Engineer: The target is a DUF3006 domain-containing protein from Gemmiger, possibly one domain of it: MLCSVDRITPRTVYLEDEEGRTLTVAPDQLAPGVAEGDLVRQESDNLWHTDPAATEARRARIRARLDRLNRKEP

The starting antibody Fv, with heavy (HC) and light (LC) chains each numbered sequentially, is: VH: EVQLQQSGAELVKPGASVKLSCTASGFDFEVYRLHWVKQRPEQGLEWIGRIYVFGGWTRYDPKFQGKATITADTSSNSAYLQVSSLTSEDTAVYYCARTDKKISAMDYWGQGTSVTVSS VL: DIQMTQTTSSLSASLGDRVTISCRASQDVDDELNWYQQKPDGTVKLLIYYNDNLQSGVPSRFSGSGSGTDYSLTISNLEQEDVATYFCQQYHQYPYTFGGGTKLEIK

Predicted starting complex, target first:
């Protein structure tokens, strides 16, 4: 299951699933280097790891959409 | 110094749209979240939504889904709020604010933009 | 949605007084509760975040307390500059709702 990292706090990590529902996990369930805005998957070690390809693909898609919405000189 | 400078007051007709701007300076705009908040006369504050500027990732209060559109332009260090199909219920002051990366709070606010919807 | 209630809409106190402004959430917000000050000119600033953490540059006479659904802002030794409307906000789950505000006046 692919989730986005919405917010990381000292007590709680807030993930969002593909349908926009919130899932909460403990901070120690994140693999090292996971950051807000990442797309993550739970791996066989039961930790949530960044999916770098999916993260970059989402960022590119969102950037293209914003460029269309802003379509004019700054 | 941190600044969020908002665009000037708007007087608009029902049924039209308005696009408000919020221009950042004094911090790395791209790595922050920007929020928009509505304050109607004699009423409290309503959170509209936010954008994570770098990724363009938005989240809205369901009440504003389809009514409000939040965008950002990193080349101009600006975030925008578009409010469509204006009615008298949209007459309000609109604030932009950023979320500090280290805290879950809106630590700096723009000065507000007054929008008046009048026939 | 989590509803935030500030039952006192207006409060009048004297210089040097200690006042407490209450905020109740319709469900547990796990200390993810912020307080904001809105001056009469419309200027808004953060006072308290995560229930009881004082924002940098805010005088120590402001403090937050509470847990679960019940939270309070206390202002000790009131000064003239404290004339404002105070809002609580939950930052626990979307949408990040605000209380209705408590207007503080100095008599």
């Amino acid at each position: 299951m692919l989730c986005s990292v919405d917010r990381i706090t000292p007590r709680t990590v807030y993930l969002e699933d593909e349908e926009g529902r919130t899932l909460t996990v403990a901070p120690d369930q994140l693999a090292p280097g996971v950051a807000e805005g990442d797309l993550v998957r739970q791996e066989s070690d039961n930790l949530w790891h960044t999916d770098p390809a999916a993260t970059e693909a989402r960022r590119a898609r969102i950037r293209a959409r914003l460029d269309r919405l802003n379509r004019k000189e700054p | 110094e941190v600044q969020l400078q908002q665009s000037g007051a708007e007087l608009v007709k029902p049924g039209a749209s308005v696009k408000l701007s919020c221009t950042a300076s004094g911090f790395d705009f791209e790595v922050y979240r920007l929020h928009w908040v509505k304050q109607r006369p004699e009423q409290g504050l309503e959170w509209i939504g936010r954008i994570y500027v770098f990724g363009g990732w938005t989240r809205y209060d369901p009440k504003f889904q389809g009514k409000a559109t939040i965008t950002a332009d990193t080349s101009s260090n600006s975030a925008y709020l578009q409010v469509s199909s204006l009615t008298s219920e949209d007459t309000a002051v609109y604030y932009c604010a950023r979320t500090d990366k280290k805290i879950s709070a809106m630590d700096y606010w723009g000065q507000g933009t007054s929008v008046t919807v009048s026939s | 949605d989590i509803q935030m209630t500030q039952t006192t809409s207006s409060l009048s106190a004297s210089l040097g007084d200690r006042v407490t402004i209450s905020c109740r959430a319709s469900q547990d917000v796990d200390d993810e509760l912020n307080w904001y000050q809105q001056k009469p000119d419309g200027t808004v600033k953060l006072l308290i975040y995560y229930n009881d953490n004082l924002q940098s540059g805010v005088p120590s006479r402001f403090s937050g307390s509470g847990s679960g659904t019940d939270y309070s802002l206390t202002i000790s030794n009131l000064e003239q500059e404290d004339v404002a409307t105070y809002f609580c906000q939950q930052y626990h789950q979307y949408p990040y709702t605000f209380g209705g505000g408590t207007k503080l006046e100095i008599k």

Analyst: All structures and binding outcomes here are predictions, with no measurements behind them.

Engineer: Rate arginine in place of HC Lys101, in CDR-H3, with lysine in place of LC His92, in CDR-L3.

Analyst: Most likely very beneficial, and this becomes the reference. Lys101 has no steady contact. In a shifted pose, Arg101 packs on target Ala35, hydrogen-bonds to the Glu36 backbone and salt-bridges Asp38, despite lying near Arg58. LC position 92 keeps its backbone bond to target Arg7 but loses one to Tyr14. Arginine's new contacts suggest it contributes more, though neither edit is isolated.

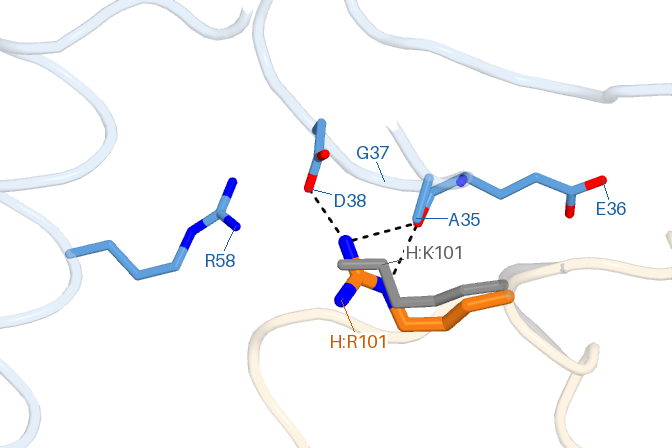
Arginine in place of HC Lys101 near target Glu36 and Asp38, with the old side chain gray, the new orange and the target blue. These views use one predicted model apiece and draw its polar contacts as dashes; the text follows the consensus of the predictions, so the two can differ.

Engineer: Up, down or flat for glycine in place of HC Phe54 and leucine in place of HC Gly55, in CDR-H2?

Analyst: Predicted binding goes up, so both carry forward. Phe54's packing on target Leu39, Arg58 and Arg61 largely disappears, but Leu55 takes over the hydrophobic contact with Leu39. HC Tyr52 also gains hydrogen bonds to target Ser4 and Asp6.

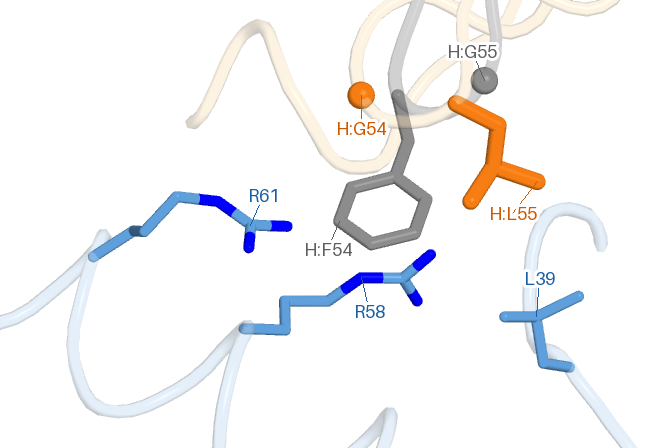
HC Gly54 and Leu55 near target Leu39, Arg58 and Arg61.

Engineer: Is binding better or worse with leucine in place of HC Tyr52 and isoleucine in place of LC Tyr50, in CDR-L2?

Analyst: Far worse, as modelled. Tyr52 hydrogen-bonds to target Ser4 and Asp6, whereas leucine, lacking a hydroxyl, only grazes Ser4 and Gly37. LC Ile50 loses the tyrosine's packing on target Thr9 and Pro10 and its bond to Arg11.

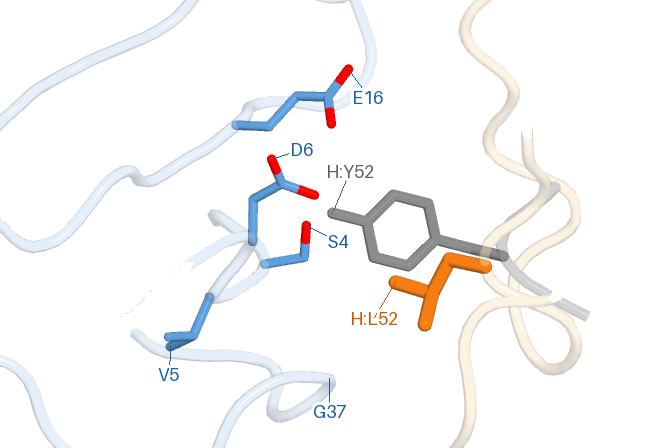
HC Leu52 near target Ser4, Asp6 and Gly37.

Engineer: How do you rate phenylalanine in place of HC Tyr52 with glutamate in place of LC Tyr50?

Analyst: Very harmful, most likely. The complex cannot be placed reliably, so new contacts are unknown. Phenylalanine keeps the ring without the hydrogen-bonding hydroxyl, but the glutamate could equally be responsible.

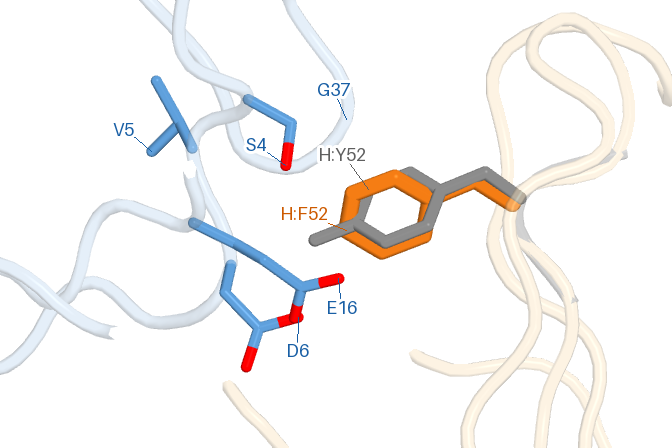
HC Phe52 overlaid on the reference pose near target Ser4 and Asp6.

Engineer: Which way does binding move with threonine in place of HC Arg101 and proline in place of LC Tyr96, in CDR-L3?

Analyst: Sharply down in the prediction, with no dependable pose. Threonine cannot reproduce the salt bridge to target Asp38, and proline removes the ring resting on target Arg7. Either could matter.

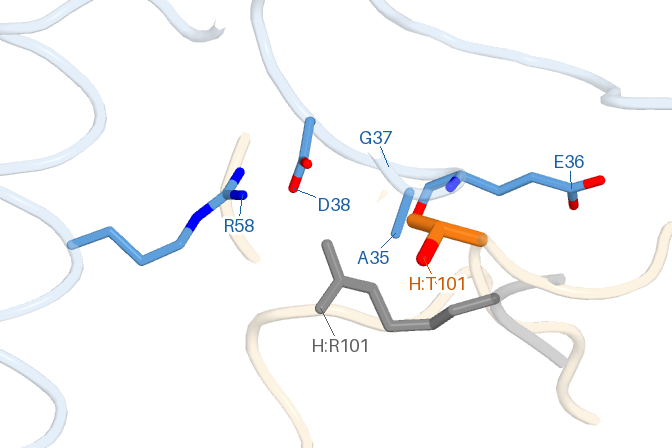
HC Thr101 overlaid on the reference pose near target Glu36 and Asp38.

Engineer: Compare the reference with valine in place of HC Asp28, lysine in place of HC Arg50, glycine in place of HC Arg59 and histidine in place of LC Tyr50.

Analyst: The variant is predicted to bind worse. The pose shifts, and Val28, in CDR-H1, gains packing on the target helix at Arg65, Leu66 and Leu69. But Lys50 keeps only the salt bridge to target Glu16, dropping Asp6, Gly59 loses its bridge to Glu16, and LC His50 holds no steady contact. The lost charge pairs may outweigh the packing.

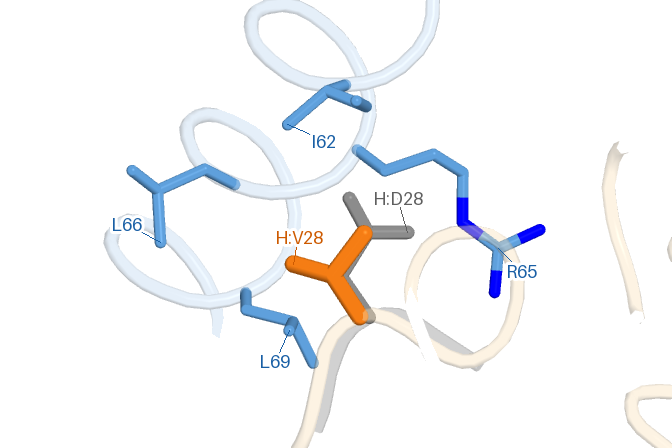
HC Val28, with the old binder overlaid, near target Arg65, Leu66 and Leu69.

Engineer: Rate tyrosine in place of HC Arg59, methionine in place of HC Arg101, valine in place of HC Ile103 and arginine in place of LC Tyr94.

Analyst: Probably very harmful, and no trustworthy pose emerges. The edits remove the arginines pairing with target Glu16 and Asp38, and the tyrosine bonding to Asp6. Ile103 has little contact to lose.

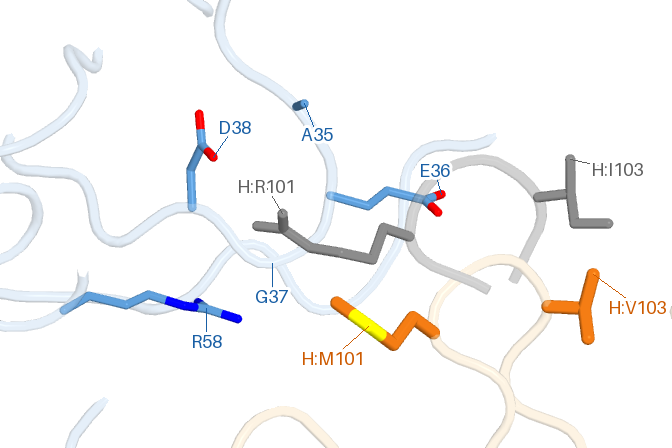
HC Met101 and Val103 near target Ala35, Glu36 and Asp38.

Engineer: Up, down or flat for glutamate in place of LC Tyr91 and tryptophan in place of LC Tyr96?

Analyst: Computed binding goes far down. Glu91 retains the backbone bond to target Arg7 but loses the ring's packing on Arg7 and Thr9, and forms no salt bridge. Trp96 only brushes Arg7, so a larger ring does not ensure more contact.

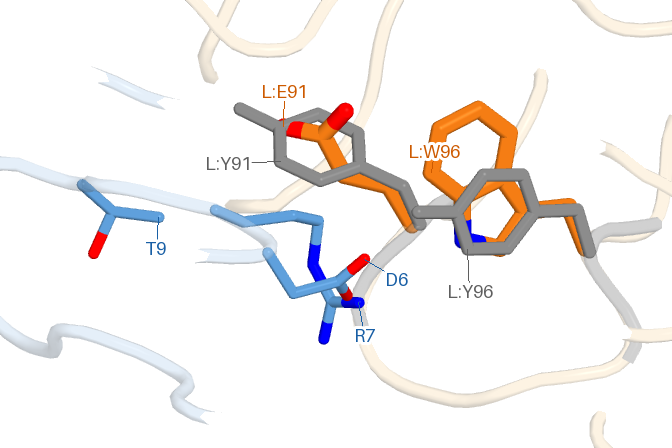
LC Glu91 and Trp96 near target Arg7 and Thr9.

Engineer: Better or worse with just tyrosine in place of HC Arg33, in CDR-H1?

Analyst: Far worse, by prediction. Arg33 salt-bridges target Asp6 and Glu36 and bonds to the Asp6 backbone. Tyrosine merely packs on Gly37, and HC Tyr52 loses its bonds to target Ser4 and Asp6. This acidic patch appears to favor a positive charge.

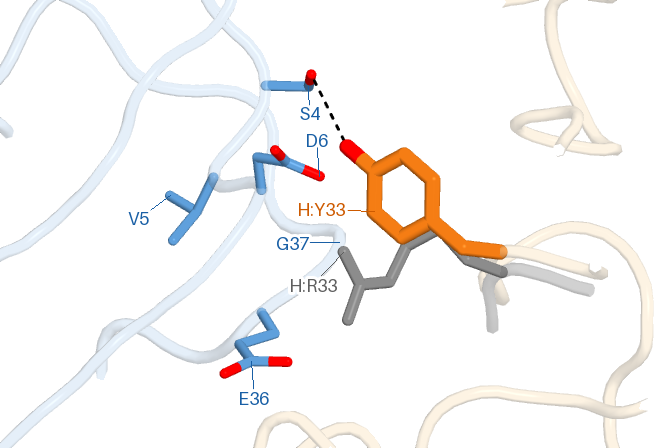
HC Tyr33 near target Asp6, Glu36 and Gly37.

Engineer: What is your rating for lysine in place of HC Trp57, in CDR-H2?

Analyst: Beneficial, most likely, and it becomes the reference. Tryptophan packs on target Ser4, Glu18 and Leu39. Lysine instead hydrogen-bonds to Ser4 and salt-bridges Glu16, which probably suits these polar strands better. Charge pairs elsewhere also rearrange, with HC Arg33 losing its bridge to target Asp6.

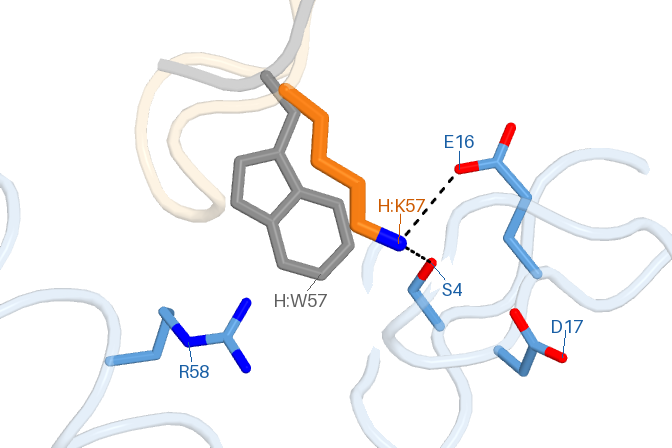
HC Lys57, with the old binder overlaid, near target Ser4 and Glu16.

Engineer: On that reference, which way does tyrosine in place of HC Arg33 move binding?

Analyst: Down, as modelled. Tyrosine bonds to the target Val5 backbone and packs on Asp6, Glu36 and Gly37. Yet the Glu36 salt bridge goes, as do HC Tyr52's bonds to the target backbone at Val5 and Asp6. Extra packing apparently cannot compensate.

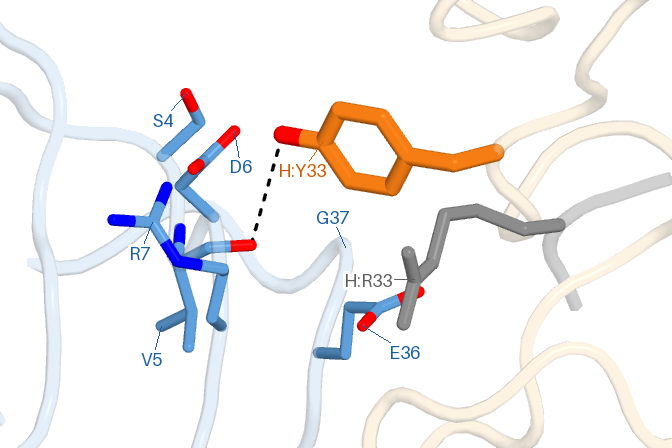
HC Tyr33 near target Val5, Asp6 and Glu36.

Engineer: Is arginine in place of LC Tyr50, with histidine in place of LC Tyr96, better or worse?

Analyst: Expected binding is far worse. Arg50 keeps packing on target Pro10, loses Thr9 and bonds to the Ile8 backbone, while HC Ser104 loses its own bond there. His96 scarcely reaches target Arg7, another possible cost.

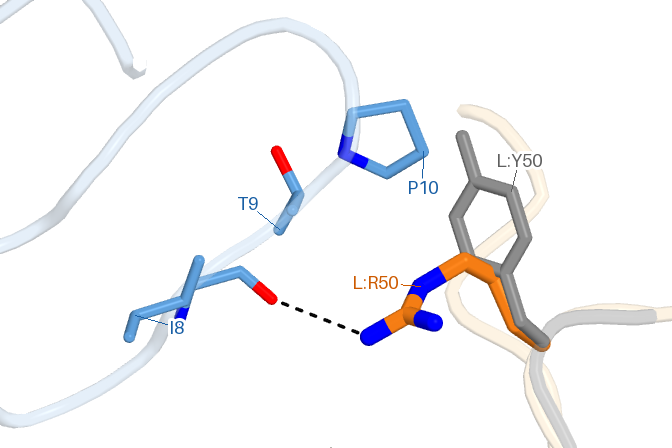
LC Arg50, with the old binder overlaid, near target Ile8, Thr9 and Pro10.

Engineer: Rate tryptophan in place of HC Gly54.

Analyst: Harmful, most likely. Glycine hardly meets the target, while tryptophan packs on its Gly37, Thr55 and Arg59. However, HC Tyr52, Asp73 and Arg101 lose contacts with target Asp6, Asn70 and Glu36, respectively. The bulk may unsettle the surrounding fit.

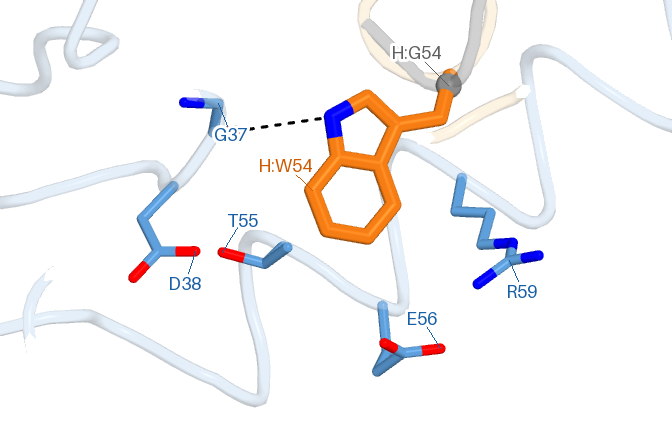
HC Trp54 near target Gly37, Thr55 and Arg59.

Engineer: Up, down or flat for valine in place of HC Leu55 and proline in place of HC Arg59?

Analyst: Steeply down, as computed. The shorter valine loses leucine's packing on target Gly37 and Leu39, and proline gives up the Glu16 salt bridge. HC Tyr52 also loses its bonds to the target's Val5 and Asp6 backbone, perhaps because the loop is distorted.

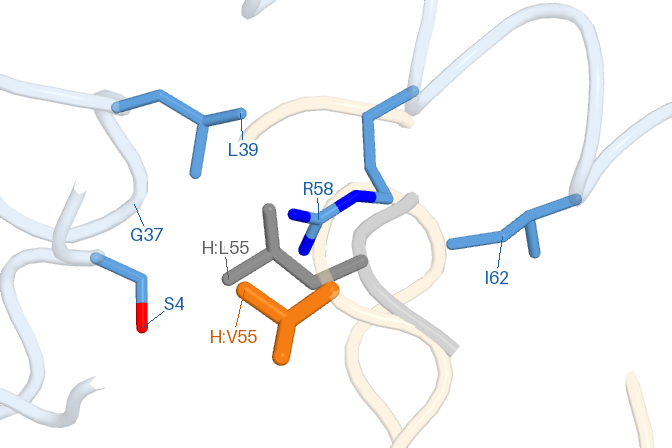
HC Val55 near target Gly37 and Leu39.

Engineer: Better or worse with asparagine in place of HC Tyr52, tryptophan in place of HC Gly54, glutamate in place of LC Tyr91 and threonine in place of LC Tyr94?

Analyst: The prediction is far worse, with no reliable placement. Three tyrosines contacting the target strand from Val5 to Thr9 disappear together, and Trp54 is already unfavorable alone. Their shares cannot be separated.

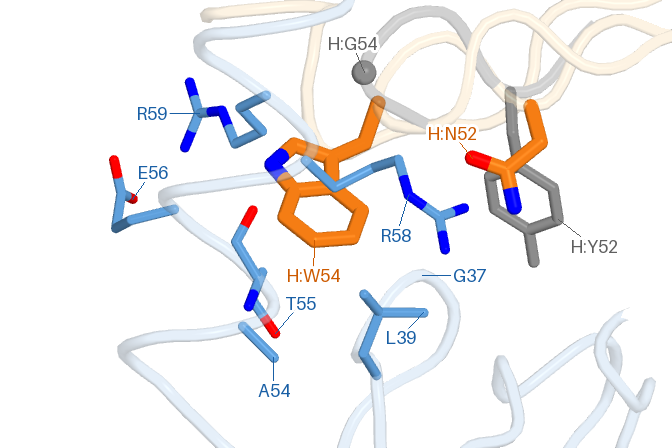
HC Asn52 and Trp54 overlaid on the reference pose near target Gly37, Thr55 and Arg59.

Engineer: Rate valine in place of HC Arg50, threonine in place of HC Gly54, histidine in place of LC Tyr50 and leucine in place of LC Lys92.

Analyst: Most likely very harmful. Val50 forfeits salt bridges to target Asp6 and Glu16, a plausible cause. Thr54 adds packing on target Gly37 and Arg59, but HC Leu55 leaves target Leu39. LC His50 keeps target Pro10 without Thr9, and Leu92 retains the backbone bond to Arg7.

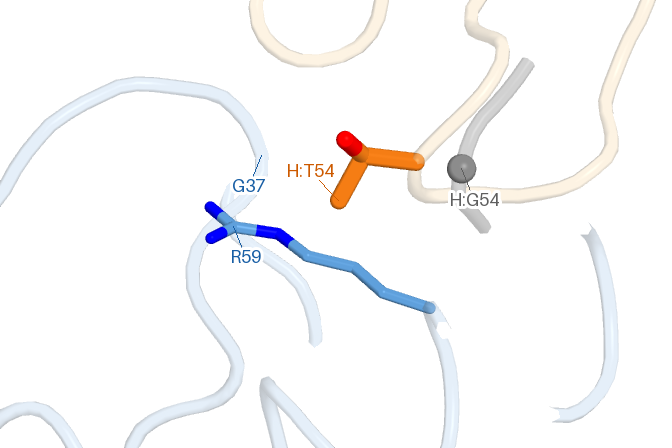
HC Thr54 near target Gly37 and Arg59.

Engineer: Which way for proline in place of HC Val31, isoleucine in place of HC Thr58, histidine in place of LC Tyr50 and phenylalanine in place of LC Tyr96?

Analyst: Up, in the prediction, and all four carry forward. Pro31 still packs on target Arg59 and Phe96 on Arg7. His50 keeps Pro10 but loses Thr9, and HC position 58 has no steady contact either way. These contacts do not explain the gain.

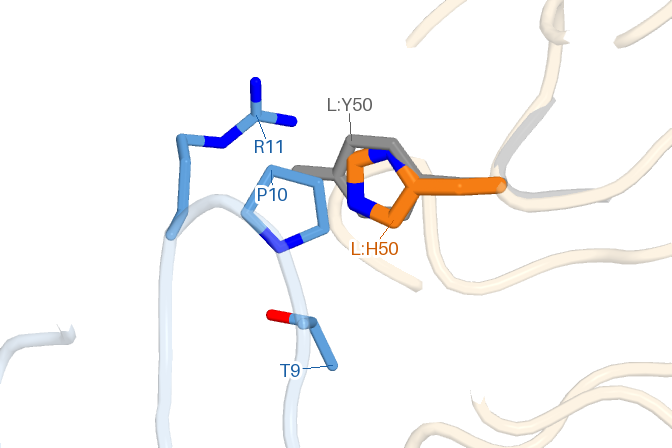
LC His50 near target Thr9, Pro10 and Arg11.

Engineer: Which design is best overall?

Analyst: That variant, predicted to bind far better than the start, with a confidently modelled interface: VH: EVQLQQSGAELVKPGASVKLSCTASGFDFEPYRLHWVKQRPEQGLEWIGRIYVGLGKIRYDPKFQGKATITADTSSNSAYLQVSSLTSEDTAVYYCARTDRKISAMDYWGQGTSVTVSS VL: DIQMTQTTSSLSASLGDRVTISCRASQDVDDELNWYQQKPDGTVKLLIYHNDNLQSGVPSRFSGSGSGTDYSLTISNLEQEDVATYFCQQYKQYPFTFGGGTKLEIK

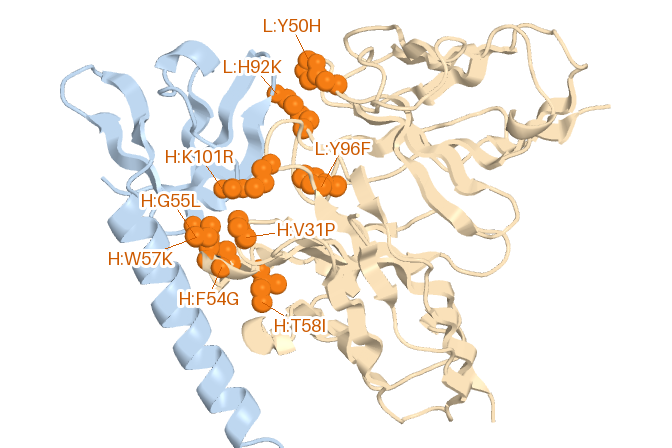
The final complex, target pale blue and binder pale orange, with side chains changed from the start as orange spheres.

Engineer: What does this target want from a binder?

Analyst: The predictions favor positive side chains facing its acids: HC Arg33 at Glu36, Arg50 at Asp6, Lys57 and Arg59 at Glu16, and Arg101 at Asp38. Its basic residues take acidic partners, with LC Asp30 and Asp31 at Arg11 and HC Glu30 at Arg63.

They also favor tyrosines at HC 52 and LC 91 and 94 along the target's Val5 to Thr9 strand, LC Phe96 against its Arg7, and HC Gly54 beside a Leu55 that reaches its Leu39. Many of these preferences rest on combined edits. The clearest things to avoid, from single edits, are tyrosine at HC 33 and tryptophan at HC 54 or 57, where aromatic packing appears to cost polar contacts.